The target was an Ig-like domain of human immunoglobulin heavy constant alpha 1, from the IgA1 heavy chain: PEVHLLPPPSEELALNELVTLTCLARGFSPKDVLVRWLQGSQELPREKYLTWASRQEPSQGTTTFAVTSILRVAAEDWKKGDTFSCMVGHEALPLAFTQKTID

The starting design was a helical minibinder of 71 residues: SNESPMDQLARVILNGGGEELLRAMARIKARRTARAAGLSPEEERRLVEIEAEGLREYVEDYRRRRRAAAQ

Structure prediction before any mutation:
């Protein structure tokens, strides 16, 4: 699976309230997947973010799935340089998980 | 940055992930083995507990290593 962690849009930073971090995992099979968010090394409660059910990707051959999760954080936390990470667990990954970090 | 992926996981478990994250990871690892070996659901459930205990031991070892390094 490929995991991409995207920074907030510039528009949200200008508004200085909340900013949206987006985690995309794609190209995996089977569909069962775990997504967790971290601030620093601390796992965030699941009610702090939204994760959509994994969806089958358009494909002519191998059936693969993708999942999107979003985390909204205070703009001040992002601007002061707090680190945020998306942790993805899936049976196809070498250690059953991977972690992407952004600041 | 110097930590292995398994040490990174242990740190997250200690810093909030707790037993819930530990068991979620154990289930993923057990599912991989069960699928590869054709295990029954009962065998898979037993394997989850084995994986969870192993991960629990790893996390405790990580805690000891971090405490020793801080002294």
């Amino acid at each position: 699976p490929e995991v991409h962690l995207l920074p907030p849009p510039s528009e949200e930073l200008a508004l200085n309230e909340l900013v949206t971090l987006t985690c995309l995992a794609r190209g995996f099979s089977p569909k069962d997947v775990l997504v967790r968010w971290l601030q620093g090394s601390q796992e965030l409660p699941r009610e702090k973010y939204l994760t959509w059910a994994s969806r089958q990707e358009p494909s002519q051959g191998t059936t693969t799935f993708a999942v999107t999760s979003i985390l909204r954080v205070a703009a001040e936390d992002w601007k002061k340089g707090d680190t945020f990470s998306c942790m993805v667990g899936h049976e196809a990954l070498p250690l059953a998980f991977t972690q992407k970090t952004i600041d | 940055s110097n930590e292995s992926p398994m040490d990174q996981l242990a740190r997250v478990i200690l810093n909030g992930g707790g037993e819930e994250l530990l068991r979620a990871m154990a289930r993923i690892k057990a599912r991989r083995t069960a699928r590869a070996a054709g295990l029954s659901p009962e065998e898979e459930r037993r394997l989850v507990e084995i994986e969870a205990e192993g991960l629990r031991e790893y996390v405790e070892d990580y805690r000891r290593r971090r405490r020793a390094a801080a002294q």

The site centred on a largely hydrophobic strand surface of the target (L34, L38, M87, G89, F97). It was flanked by the target's H90 to A96 loop and by a polar patch comprising R36, S41, Q42, E43 and R46. The binder met it with helices 1 and 2.

All structures and binding changes here were predicted computationally, and none was observed in an experiment. Each mutant was made from the working design, meaning the best binder up to that point.

## Mutant 1: P5L, I28F, R32T

With P5L, I28F and R32T applied, predicted binding was greatly reduced. Binder P5 had rested on target L95, and binder I28 on target L34, G89, H90 and E91. Binder R32 had hydrogen-bonded to the target backbone at E91 and L93. The mutant could not be placed reliably, and no single mutation could be blamed.

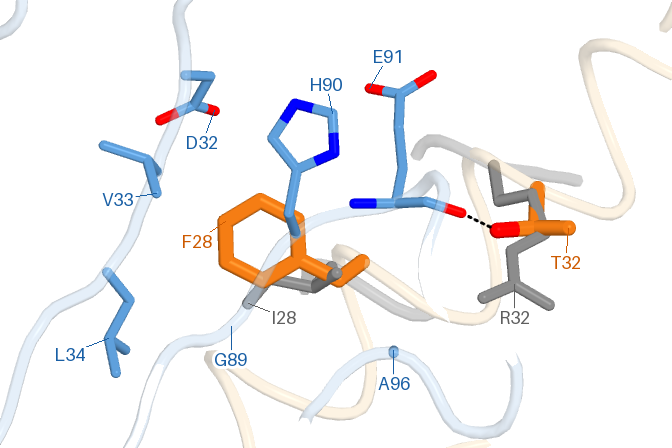
I28F and R32T near target D32, V33, L34, G89, H90, E91 and A96, with old side chains gray, new ones orange and target residues blue. The close-ups each come from a single predicted structure, whose polar contacts are dashed; a bond that most other predictions lack is treated as absent in the text.

## Mutant 2: I28S

It seemed that I28S left predicted affinity much lower. Binder I28, on helix 2, had bridged target L34 and the G89 to E91 stretch. Serine was probably too small and polar to cover that surface, though no dependable complex emerged to show it.

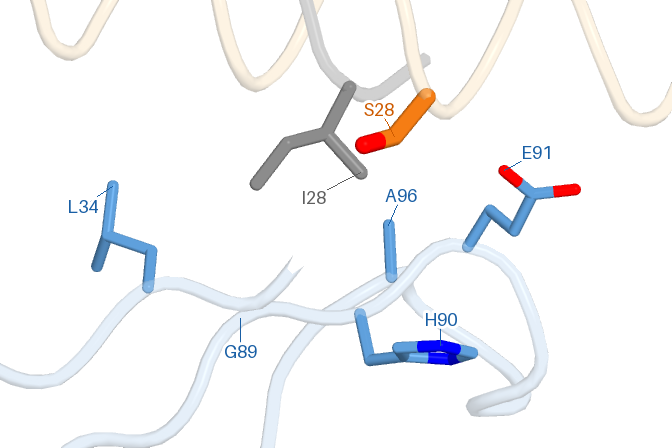
I28S beside target L34, G89, H90, E91 and A96.

## Mutant 3: V12L, I28L, R35M

When V12L, I28L and R35M were introduced, the modelled complex was weaker and its geometry uncertain. Binder V12 had touched target L38, while binder R35 had lain against target P30 and paired with target E91. Methionine could not keep that salt bridge, and the leucines changed shape while staying hydrophobic. Any of these might have mattered.

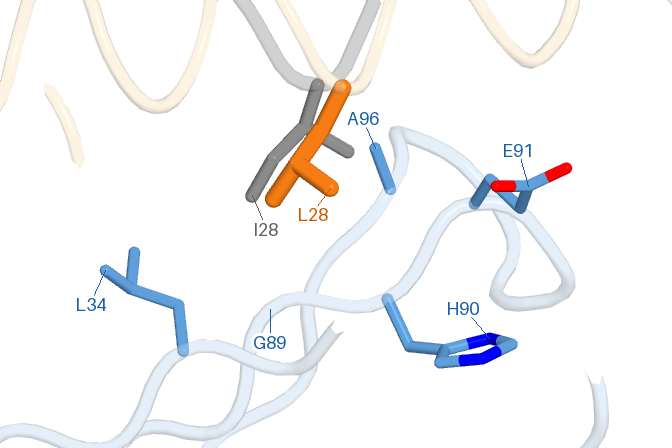
I28L among target L34, G89, H90, E91 and A96.

## Mutant 4: V12S, L21E, R32Q

V12S, L21E and R32Q were predicted to render the binder far less potent at binding than the working design. No convincing arrangement was found. Binder V12 had covered target L38 and binder L21 had grazed target M87, so making both polar was a plausible cause, but the mutations were not separated here.

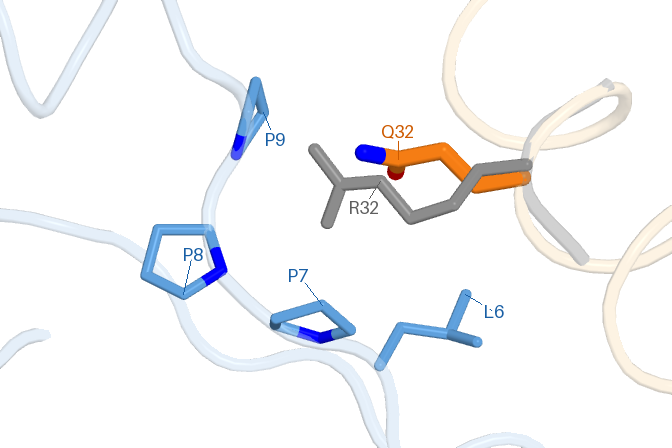
R32Q, with the old binder overlaid on the new pose, near target L6, P7, P8 and P9.

## Mutant 5: K29R

The K29R mutant was computed to bind less tightly than the working design. Binder K29, on helix 2, had only brushed target L95 and A96, and arginine kept its charge. With the mutant's placement unresolved, the contacts did not explain the loss.

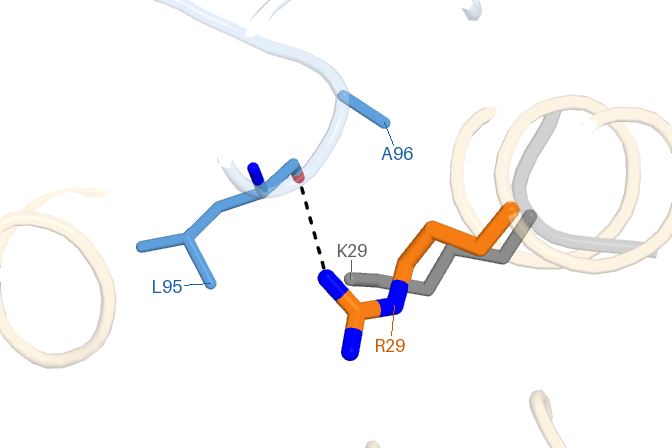
K29R next to target L95 and A96.

## Mutant 6: L21E

With L21E applied alone, expected binding fell sharply. Binder L21, on helix 2, had made glancing contact with target R36, E43 and M87. The mutant had no trustworthy pose, but a carboxylate may have been costly beside the target's nonpolar M87 and acidic E43. This mutation could have been enough to account for mutant 4.

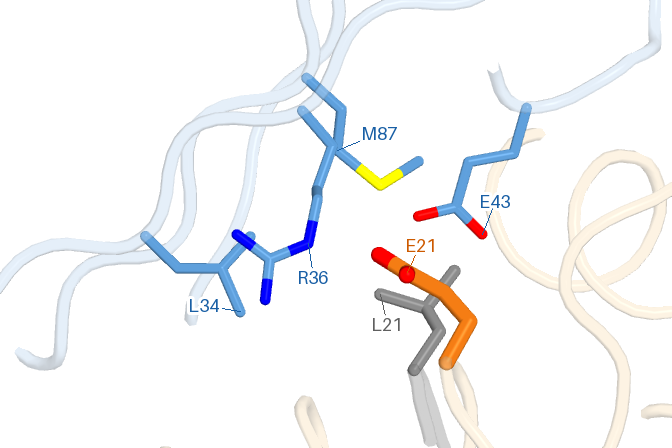
L21E near target L34, R36, E43 and M87.

## Mutant 7: G16A

G16A appeared to leave predicted affinity higher, and this mutant became the working design. Binder G16, on helix 1, had skimmed target Q42 and E43, and alanine skimmed only E43. Next door, binder N15 traded its hydrogen bond with target Q42 for one to the backbone of target S41. Alanine favors helices more than glycine does, so the gain may have come from steadying this turn.

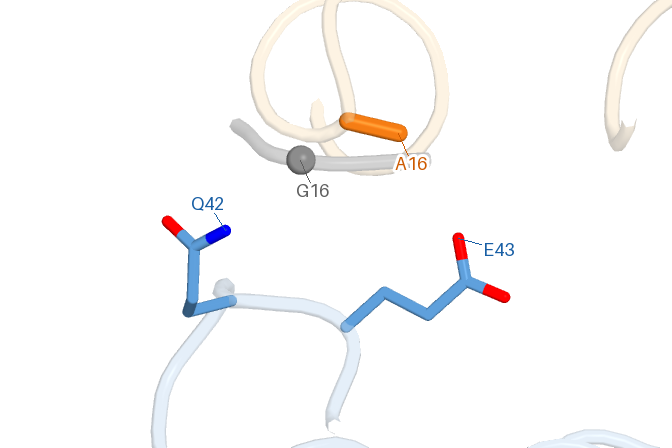
G16A alongside target Q42 and E43.

## Mutant 8: L21Q

When L21Q was introduced, the computed complex was far weaker. Binder L21 had by now settled against target M87, whereas the glutamine mutant found no clear binding mode. Since neutral glutamine fared badly too, losing the hydrophobic side chain explained both substitutions better than charge alone did.

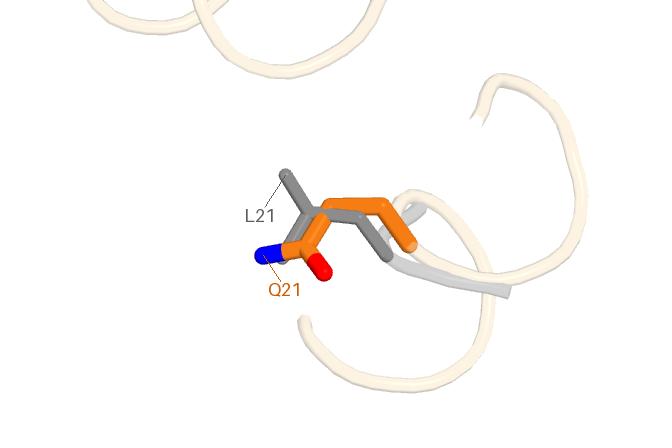
L21Q, with the old binder overlaid on the new pose and no target residue near enough to draw.

## Mutant 9: K29L

K29L was predicted to make the binder much less potent at binding. In the working design, binder K29 donated a hydrogen bond to the backbone of target L95, which a leucine side chain cannot do. Leucine may have suited this loop edge poorly, but the new complex was too uncertain to pin the loss on that bond.

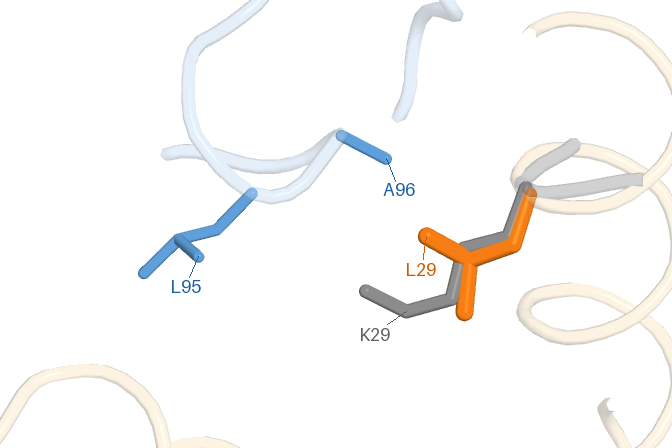
K29L beside target L95 and A96.

## Mutant 10: M25I

The M25I mutant was modelled as binding far more tightly than the working design, and replaced it. Binder M25, on helix 2, had pressed against target A96 and F97, while isoleucine only grazed target L34 and F97.

The new contacts came elsewhere: binder M6 reached target F97, binder A24 met target L34, and binder R11 hydrogen-bonded to target S41. Binder K29 lost its bond to target L95. The shorter, less flexible side chain perhaps let both helices seat better.

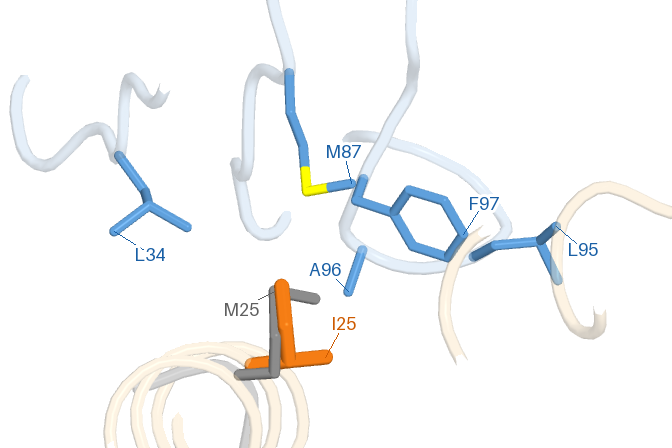
M25I among target L34, M87, L95, A96 and F97.

## Mutant 11: R11L

With R11L applied, predicted binding was enhanced, and the mutation was carried forward. On binder helix 1, leucine gave up arginine's hydrogen bond to target S41 but still leaned on that residue, and binder N15 gained contact with target Q42. The bond may have been worth little in competition with water.

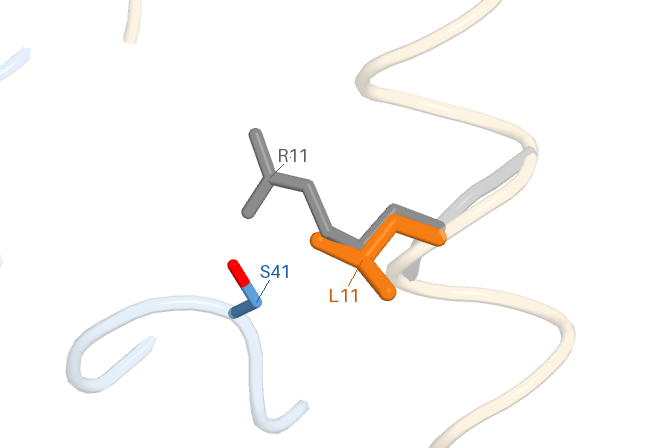
R11L next to target S41.

## Mutant 12: L11R, E20D, L47A

Together, L11R, E20D and L47A seemed to leave computed affinity slightly higher, giving a new working design. Restoring binder R11 recovered its hydrogen bond to target S41. Binder D20, like the glutamate before it, formed salt bridges with target R36 and R46 while lying near the like-charged target E43. Binder position 47, on helix 3, had no lasting target contact either way.

Binder R32 also gained a bond to the backbone of target P94, and binder N15 lost its contact with target Q42. The small gain could not be assigned to one mutation.

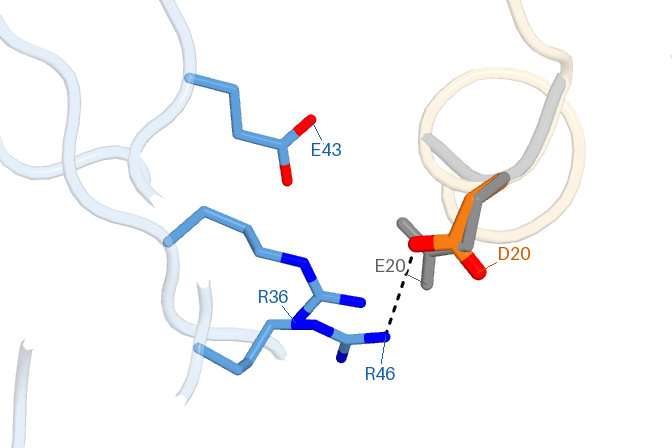
E20D with target R36, E43 and R46.

## Mutant 13: Q8R

When Q8R was introduced, the predicted complex was much weaker. Binder Q8, on helix 1, had hardly reached target Q99. Arginine lay against it and hydrogen-bonded to both it and the backbone of target G40, although binder V12 lost contact with target S41. The contacts did not account for so large a drop, a reminder that extra hydrogen bonds need not mean a better design.

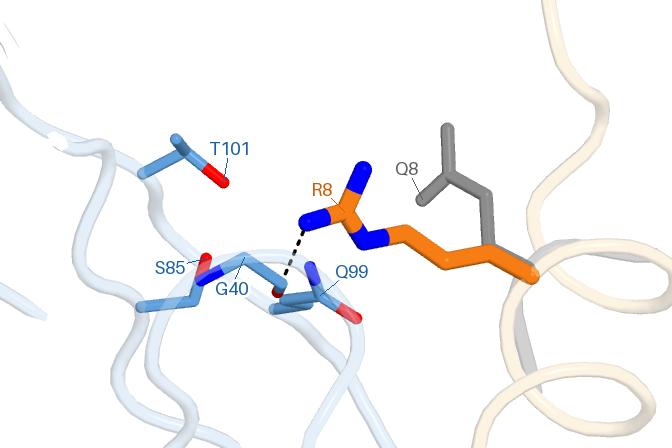
Q8R near target G40, S85, Q99 and T101.

## Mutant 14: R32Q

R32Q was expected to leave the binder about as potent at binding as the working design, and was not kept. Glutamine preserved the contact with target E91 and the bonds to the target backbone at E91 and L93, losing the one at P94. Binder K29 regained its bond to target L95. Donating hydrogen bonds apparently mattered more here than carrying a charge.

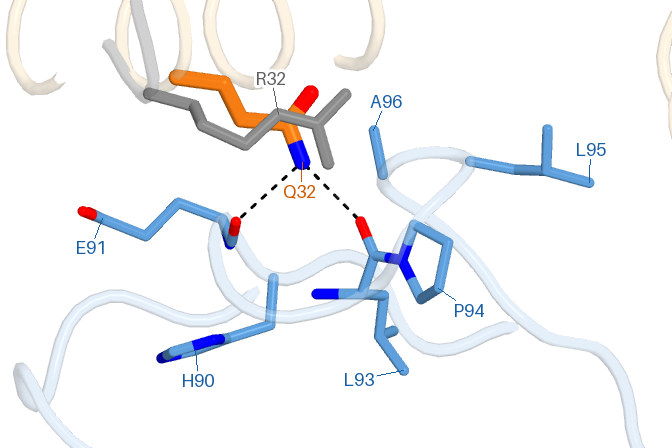
R32Q against target H90, E91 and L93 to A96.

## Mutant 15: D61S

The D61S mutant was computed to bind about as tightly as the working design, which stayed unchanged. Binder position 61, on helix 3, made no persistent target contact with either side chain. Binder N15 picked up a hydrogen bond to target S41 without evident benefit.

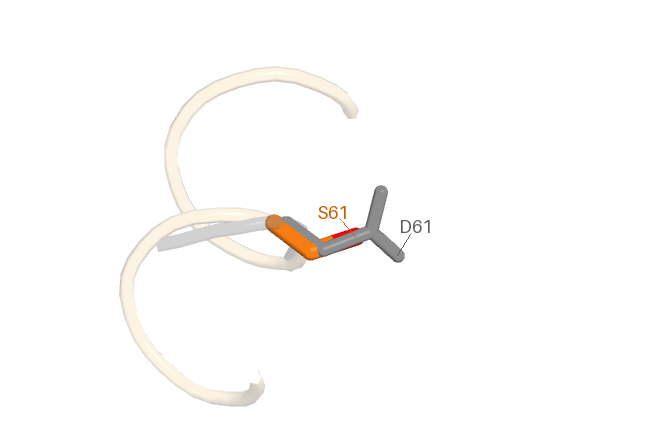
D61S, with no target residue close enough to draw.

## Mutant 16: D20Q

With D20Q applied, modelled binding was reduced. The salt bridges from binder helix 2 to target R36 and R46 gave way to a faint contact with R46, and binder A24 and I28 both came off target L34. The acid's attraction to the arginines probably outweighed any repulsion from target E43.

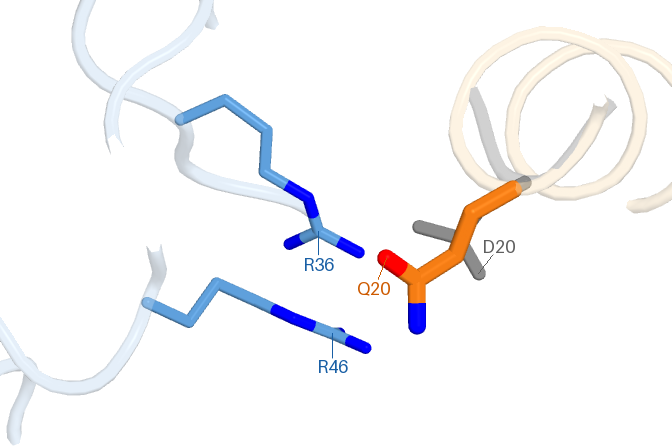
D20Q beside target R36 and R46.

## Mutant 17: Q8R, K29R, R32Q

It seemed that Q8R, K29R and R32Q left predicted affinity roughly where it was, and they were not adopted. Binder R8 only brushed target Q99 this time, and binder Q32 kept the bonds to target E91 and L93. Binder R29 bonded to the backbone of target L95, where lysine had rested on target A96. Q8R and K29R had each been harmful alone, so their effects evidently depended on the surrounding sequence.

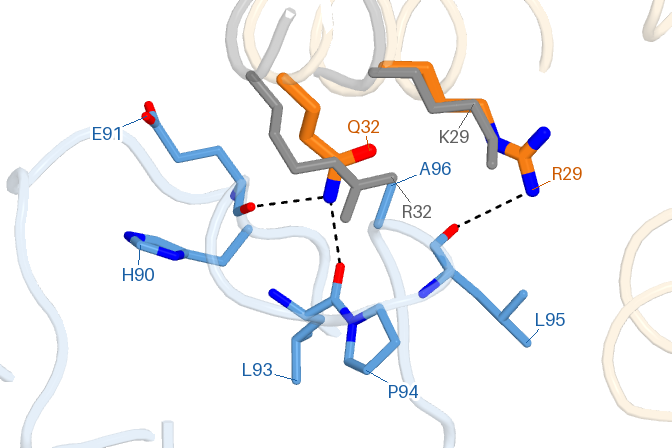
R32Q and K29R along target H90, E91 and L93 to A96.

## The final design

The best design was mutant 12: SNESPMDQLARVILNAGGEDLLRAIARIKARRTARAAGLSPEEERRAVEIEAEGLREYVEDYRRRRRAAAQ

It differed from the start by G16A, E20D, M25I and L47A, and was predicted to bind far better, with a confidently modelled interface.

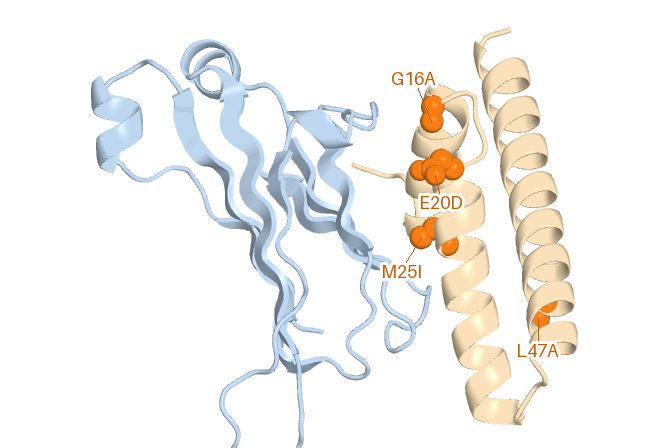
The whole final complex, with the target pale blue, the binder pale orange and the side chains changed from the start as orange spheres.

## What the target wanted

The predictions favored a hydrophobic centre, with binder P5, M6, L9 and V12 covering target L95, F97, M87 and L38. Binder L21 lay on target M87, and binder I28 between target L34 and the H90 loop. Isoleucine was strongly preferred to methionine at binder position 25, and alanine was preferred to glycine at 16.

Around that centre, they favored an acid at binder position 20, facing target R36 and R46, and a hydrogen-bond donor, arginine or glutamine, at binder position 32 for the target's loop backbone. Binder R35 retained its salt bridge to target E91, though it was never tested alone, and binder position 11 accepted leucine or arginine.

The changes to avoid in the binder were polar side chains at 21 or 28, loss of the charge at 20, leucine at 29, and arginine introduced on its own at 8 or 29.